Designing a helical minibinder against a DUF2383 domain-containing protein

This site asks a binder to cover a largely nonpolar helical surface while accommodating the acidic and basic side chains around it. The target is a DUF2383 domain-containing protein from unclassified Bacteroidota, possibly a single domain of it, and the 85-residue binder meets it with two helices. All structures and binding effects here are computed predictions, and none has been measured.

Target sequence: MSNSSEQEAVVSSLNRLLSNAVNAREGYRTAAQNASDSELQTFLNKKAQERSTIVANLEDLLRASGGDPDEVDTAAGKAHRGWINVRSTIGDENASVINECLRGEEHAINDYESALKEESLSRDARDTLSGQLETIQAVVRELEERR

Starting binder: DDEEEIKKIIKKIKRRIIIIYAAMKLIDVLIEDIYKNASDEDPDKEDKNERENIENLEFIAHLLAQAKEIFEELKKLAEELKKLQ

Modelled complex:
Amino acid sequence: MSNSSEQEAVVSSLNRLLSNAVNAREGYRTAAQNASDSELQTFLNKKAQERSTIVANLEDLLRASGGDPDEVDTAAGKAHRGWINVRSTIGDENASVINECLRGEEHAINDYESALKEESLSRDARDTLSGQLETIQAVVRELEERR
Amino acid sequence: DDEEEIKKIIKKIKRRIIIIYAAMKLIDVLIEDIYKNASDEDPDKEDKNERENIENLEFIAHLLAQAKEIFEELKKLAEELKKLQ
Repeated sequence: MSNSSEQEAVVSSLNRLLSNAVNAREGYRTAAQNASDSELQTFLNKKAQERSTIVANLEDLLRASGGDPDEVDTAAGKAHRGWINVRSTIGDENASVINECLRGEEHAINDYESALKEESLSRDARDTLSGQLETIQAVVRELEERR
Repeated sequence: DDEEEIKKIIKKIKRRIIIIYAAMKLIDVLIEDIYKNASDEDPDKEDKNERENIENLEFIAHLLAQAKEIFEELKKLAEELKKLQ
């Protein structure tokens, strides 16, 4: 039987990743709505769609780990999206919005790396999170190309 | 034309001031959430509330760092404006 303390740590880690993913999805949607350049808008919408897949998979992992994915917009998440809205609406340059998206992705990467240190993570969950981390790292590289 | 360049600089200054003000408003919202979470006595929510307040404080720190960067941009704009006079 699994250790209750170890299971709580896994659930807590997955909750944090899910919260980050929901916030990232909505942040990309907000930035896309405000983008004046159609190529940038297409790119940001694509990132929101890709993140929707990560959200769904994290919800499934959380349920499989005994957690409840009825989550999790937080005040910090709302503030981050509000800040993206400000920077994408009022700012002089796309770089400000891209930098805020990058900050969010770097926080997500740190949380994925921490979650992958959980020794009680199942092999399937570990494989899923590793693939998602690689996807997010690719997004960071795409964002850096657009600065 | 110096007059046109001055107008551009002033517009940039006004935009930065608006952005700083928006950052301060978001900080106020995060502070209110910190008080709400700290006042919540539900023991089932204690860990969630503490985690959310760590996130609130981290984002406040980010917004303050952003405001500092924008203030440095304002100083550069003020120097540019002075050179046109």

Each variant is built on, and compared with, the best design so far, called the reference. Changes always refer to the binder.

Variant 1. R51E, on helix 2, is predicted to leave the stability of the complex about the same. Glutamate keeps the hydrogen bond to target S12 and replaces a like-charge encounter with target R16 by a salt bridge. Exposed ion pairs often barely repay the cost of shedding water, which may apply here. The change is dropped.

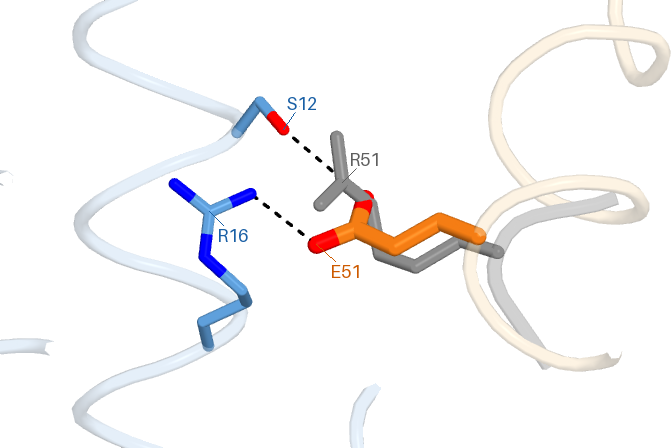
R51E with target S12 and R16; in close-ups the old side chain is gray, the new one orange and target residues blue. Throughout, dashed lines are the polar contacts of just the one model drawn; only those that persist from model to model count as bonds in the text.

Variant 2. E52Q, also on helix 2, is predicted to stabilize the complex. Both side chains rest against target T74. Binder K48 gains contact with target E71, while binder N56 loses its hydrogen bond to the target's A76 backbone. Removing a negative charge near this acidic loop plausibly helps. This becomes the reference.

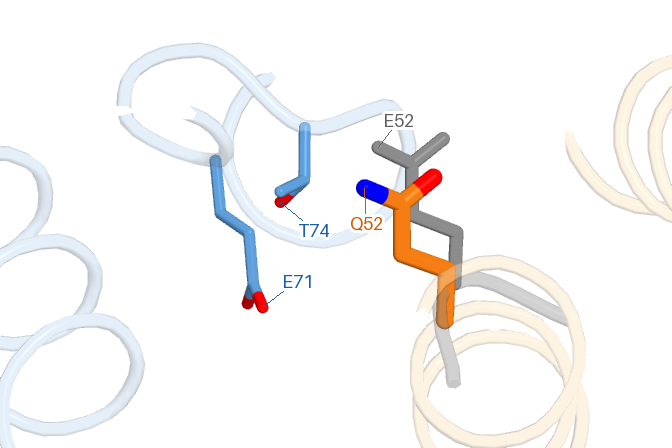
E52Q with target E71 and T74.

Variant 3. H62R is predicted to destabilize the complex severely. The histidine, on helix 2, lies against target E100 and R103 and hydrogen-bonds to both. The arginine variant cannot be placed reliably, so its contacts are unknown, but a long cation beside R103 is probably a poor substitute for a compact ring that can both donate and accept.

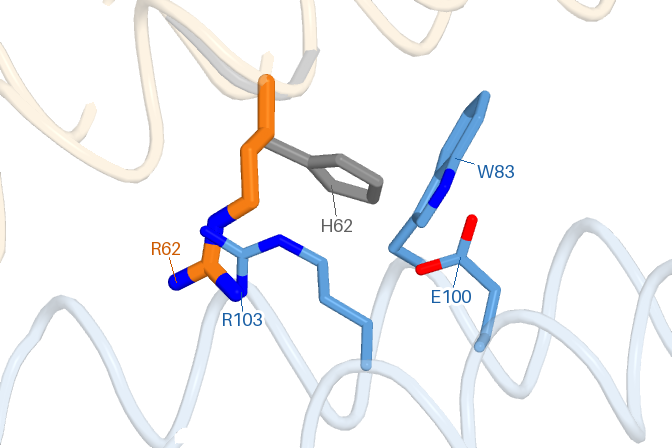
H62R laid onto the earlier design's pose, with target W83, E100 and R103.

Variant 4. With N56I, the predicted destabilization is large. The helix 2 asparagine only grazes target A75 and A76. Isoleucine does pack against A75, but binder L30 loses that contact, and hydrogen bonds from binder R51 and H62 disappear. The branched side chain may shift how the helices sit.

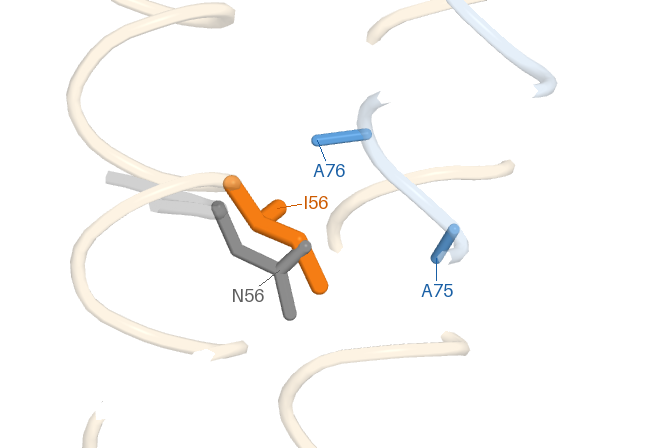
N56I with target A75 and A76.

Variant 5. R15K, on helix 1, has no appreciable effect on predicted stability. Lysine reproduces both the packing against target I90 and the salt bridge to D92, so either long cation seems adequate. The reference keeps its arginine.

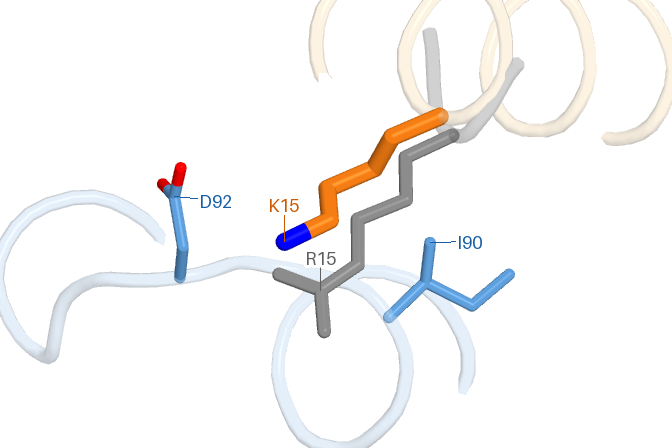
R15K with target I90 and D92.

Variant 6. R15A/L63A is predicted to destabilize the complex greatly. Alanine at 15 gives up the salt bridge to target D92 and hardly reaches I90, while alanine at 63, on helix 2, no longer covers target W83. Binder F59 also loses target R103. Both truncations remove contacts, so the cost cannot be assigned to either.

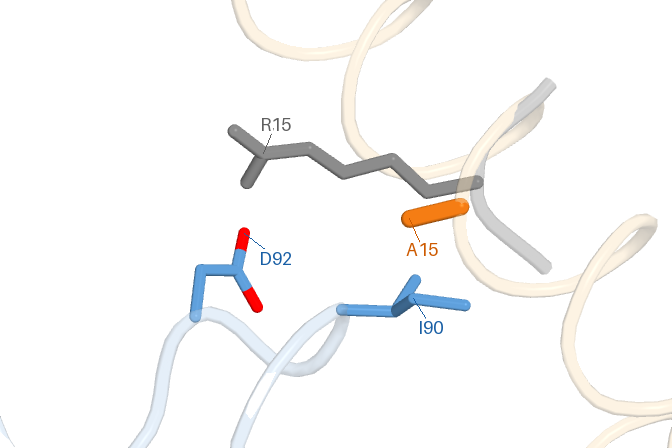
R15A with target I90 and D92.

Variant 7. Predicted stability is essentially unchanged by A22Y. The helix 1 alanine touches target V86, and tyrosine extends to I90 as well, while binder K48 loses target E71. There seems to be room for a ring but little reward, and alanine stays.

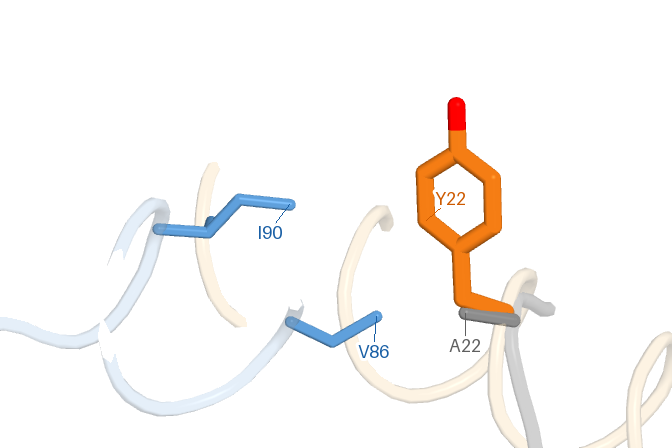
A22Y with target V86 and I90.

Variant 8. F59Q/I70M, both on helix 2, is predicted to destabilize the complex sharply. F59 normally nestles among target A79, H80, W83 and R103, whereas I70 only brushes W83 and R87. No dependable binding arrangement emerges for the variant. Losing the ring is the likelier cause, though this pair does not isolate it.

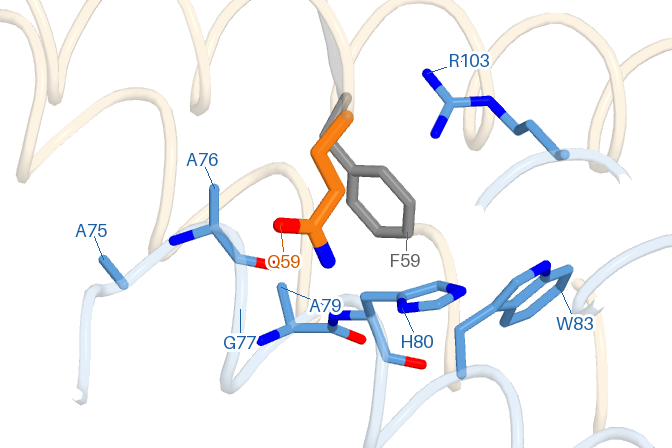
F59Q laid onto the earlier design's pose, with target residues including A79, H80, W83 and R103.

Variant 9. F59L is predicted to destabilize the complex. Leucine retains target A79 and H80 and picks up A76, but misses W83 and R103. Binder L30, K48 and H62 each lose an interaction too. Being hydrophobic is apparently not enough here, and the reach of the flat ring seems to matter.

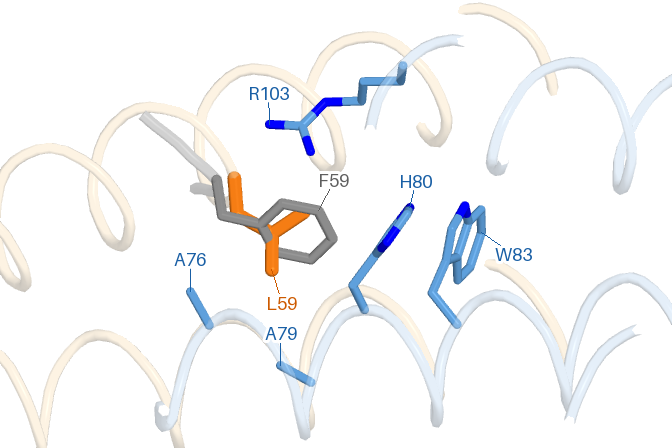
F59L with target A76, A79, H80, W83 and R103.

Variant 10. For H62Y, the prediction is a less stable complex. Tyrosine still lies against target E100 and R103 but hydrogen-bonds only to E100. Binder K48 loses target E71, and binder R51 its bond to target S12. As with arginine, the result suggests that histidine's size and paired hydrogen bonds suit this spot.

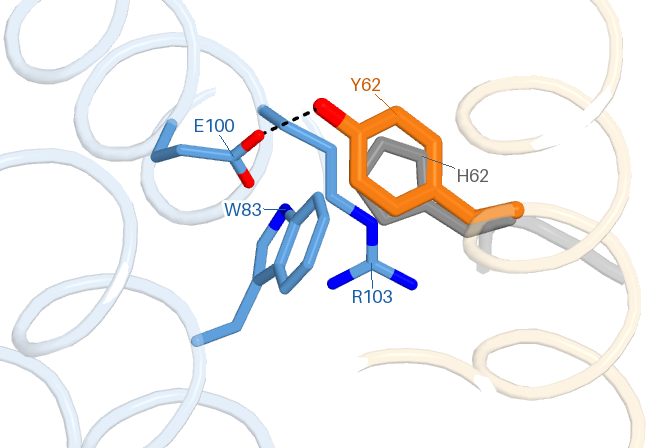
H62Y with target W83, E100 and R103.

Variant 11. K12L is predicted neither to stabilize nor to destabilize the complex noticeably. Neither side chain at this helix 1 position makes lasting contact with the target, so leucine presumably has nothing to bury against. It is not kept.

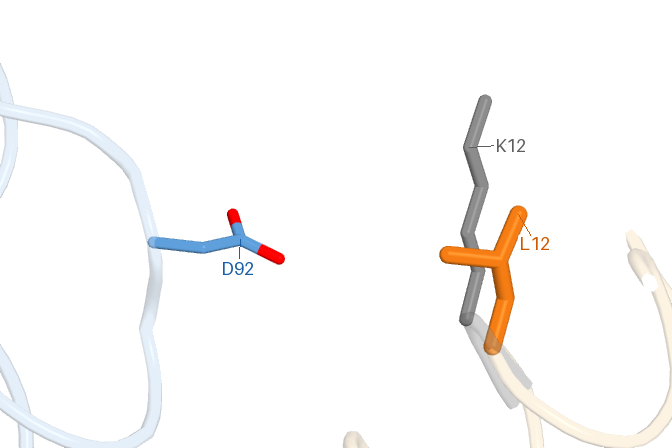
K12L with target D92.

Variant 12. H62Y/Q66H is predicted to destabilize the complex. Q66, on helix 2, lies against target W83 and hydrogen-bonds to R87. Histidine there keeps W83 but bonds to E100 and R103 instead, while Y62 also bonds to E100. Binder R51 and E58 gain salt bridges to target D70 and R16, respectively, but binder I19, K48 and R51 each lose an interaction. H62Y is unfavorable alone, and this rearrangement does not rescue it.

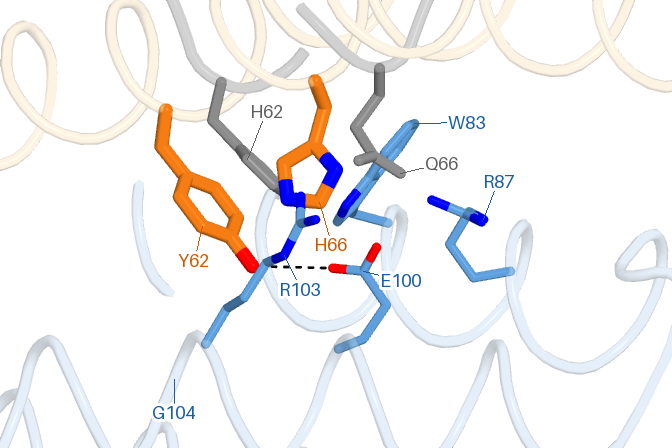
H62Y/Q66H with target W83, R87, E100 and R103.

Variant 13. I19Y, on helix 1, is expected to destabilize the complex. Isoleucine fits against target W83, V86 and I90, whereas tyrosine trades W83 for R87. Binder Q66 and I70 gain interactions with W83, but these seem not to replace the compact aliphatic fit.

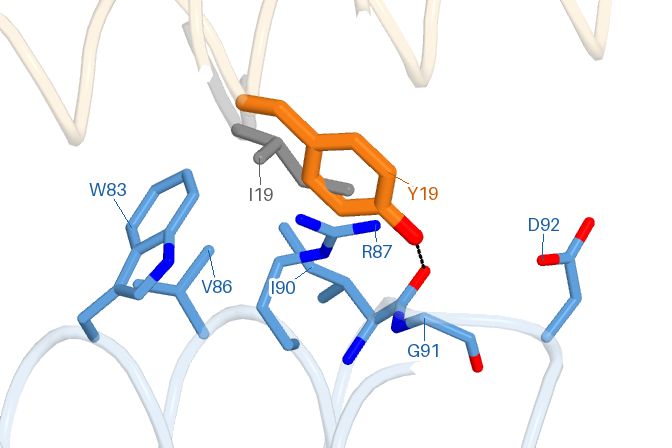
I19Y with target residues including W83, V86, R87 and I90.

Variant 14. A large predicted destabilization follows from Q66L. Leucine still covers target W83 but cannot hydrogen-bond to R87. Binder I19 also loses target V86, and binder F59 loses W83. The amide may help hold the neighboring nonpolar contacts in register.

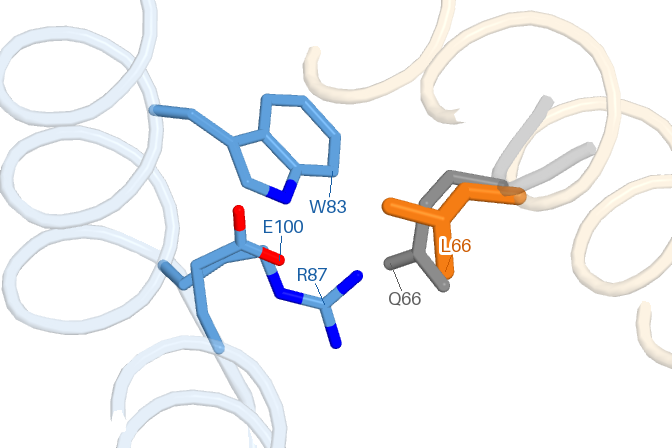
Q66L with target W83, R87 and E100.

Variant 15. R15K/E55D is predicted to stabilize the complex. K15 keeps its contacts with target I90 and D92 and adds packing against D92. On helix 2, E55 scarcely meets the target, but the shorter aspartate forms a salt bridge with target R16. Binder N56 also regains its bond to the target's A76 backbone. Since R15K alone is neutral, E55D probably supplies the gain, although it is not tried alone. Both changes enter the reference.

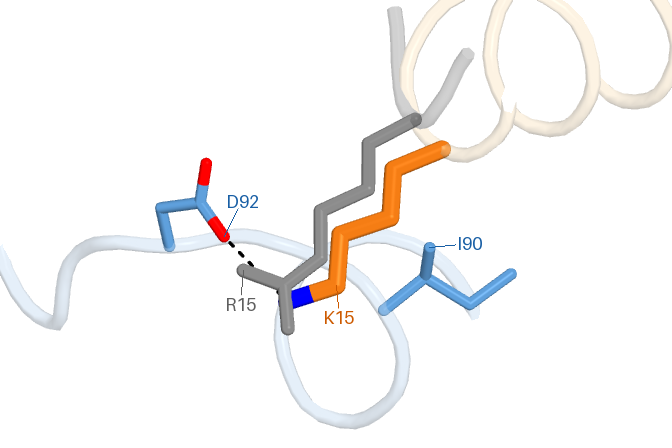
R15K with target I90 and D92.

Variant 16. R51Q is predicted to stabilize the complex further. In this reference R51 presses against target R16, cation to cation. Glutamine keeps the contact without the repulsion, though binder N56 again loses its backbone bond. Charge relief may not be the whole explanation, since R51E gives no gain in the starting design. With D55 now pairing with target R16, a neutral neighbor may suit it best. The change is kept.

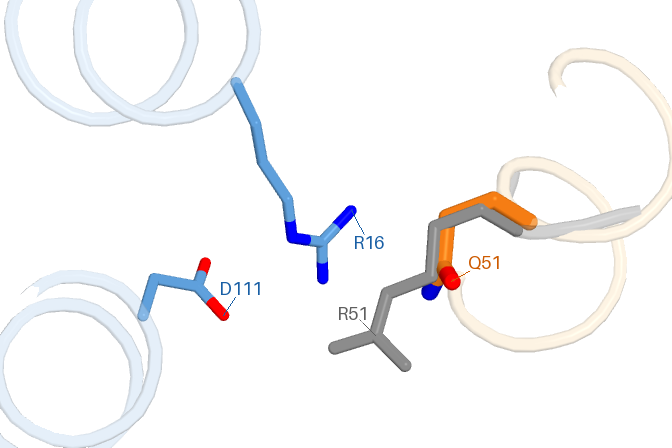
R51Q with target R16 and D111.

The best design overall carries R15K/R51Q/E52Q/E55D and is predicted to form a far more stable complex than the start, with a confidently modelled interface. In it, binder Q52 hydrogen-bonds to target E71, and binder K48 forms salt bridges with target D70 and E71.

Final binder: DDEEEIKKIIKKIKKRIIIIYAAMKLIDVLIEDIYKNASDEDPDKEDKNEQQNIDNLEFIAHLLAQAKEIFEELKKLAEELKKLQ

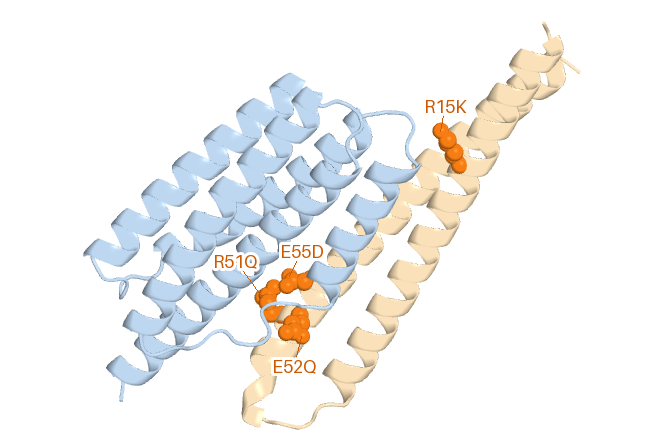
The whole final complex, with the target pale blue, the binder pale orange and side chains that differ from the start as orange spheres.

The predictions favor keeping the nonpolar cover around target W83, with a compact aliphatic residue at binder position 19 and phenylalanine at 59. Binder A23, L26 and L63 complete that cover in the model, though none is varied alone. Beside it, they favor histidine at 62 to bridge target E100 and R103, and glutamine at 66 to bond to target R87.

The predicted gains come at the polar rim: neutral amides at binder 51 and 52 and, probably, aspartate at 55 facing target R16. Either lysine or arginine serves at 15, opposite target D92. The predictions argue against larger side chains at 19 and 62, smaller ones at 59, and nonpolar replacements at 56 and 66, while extra hydrophobic surface at 12 or 22 brings no evident benefit.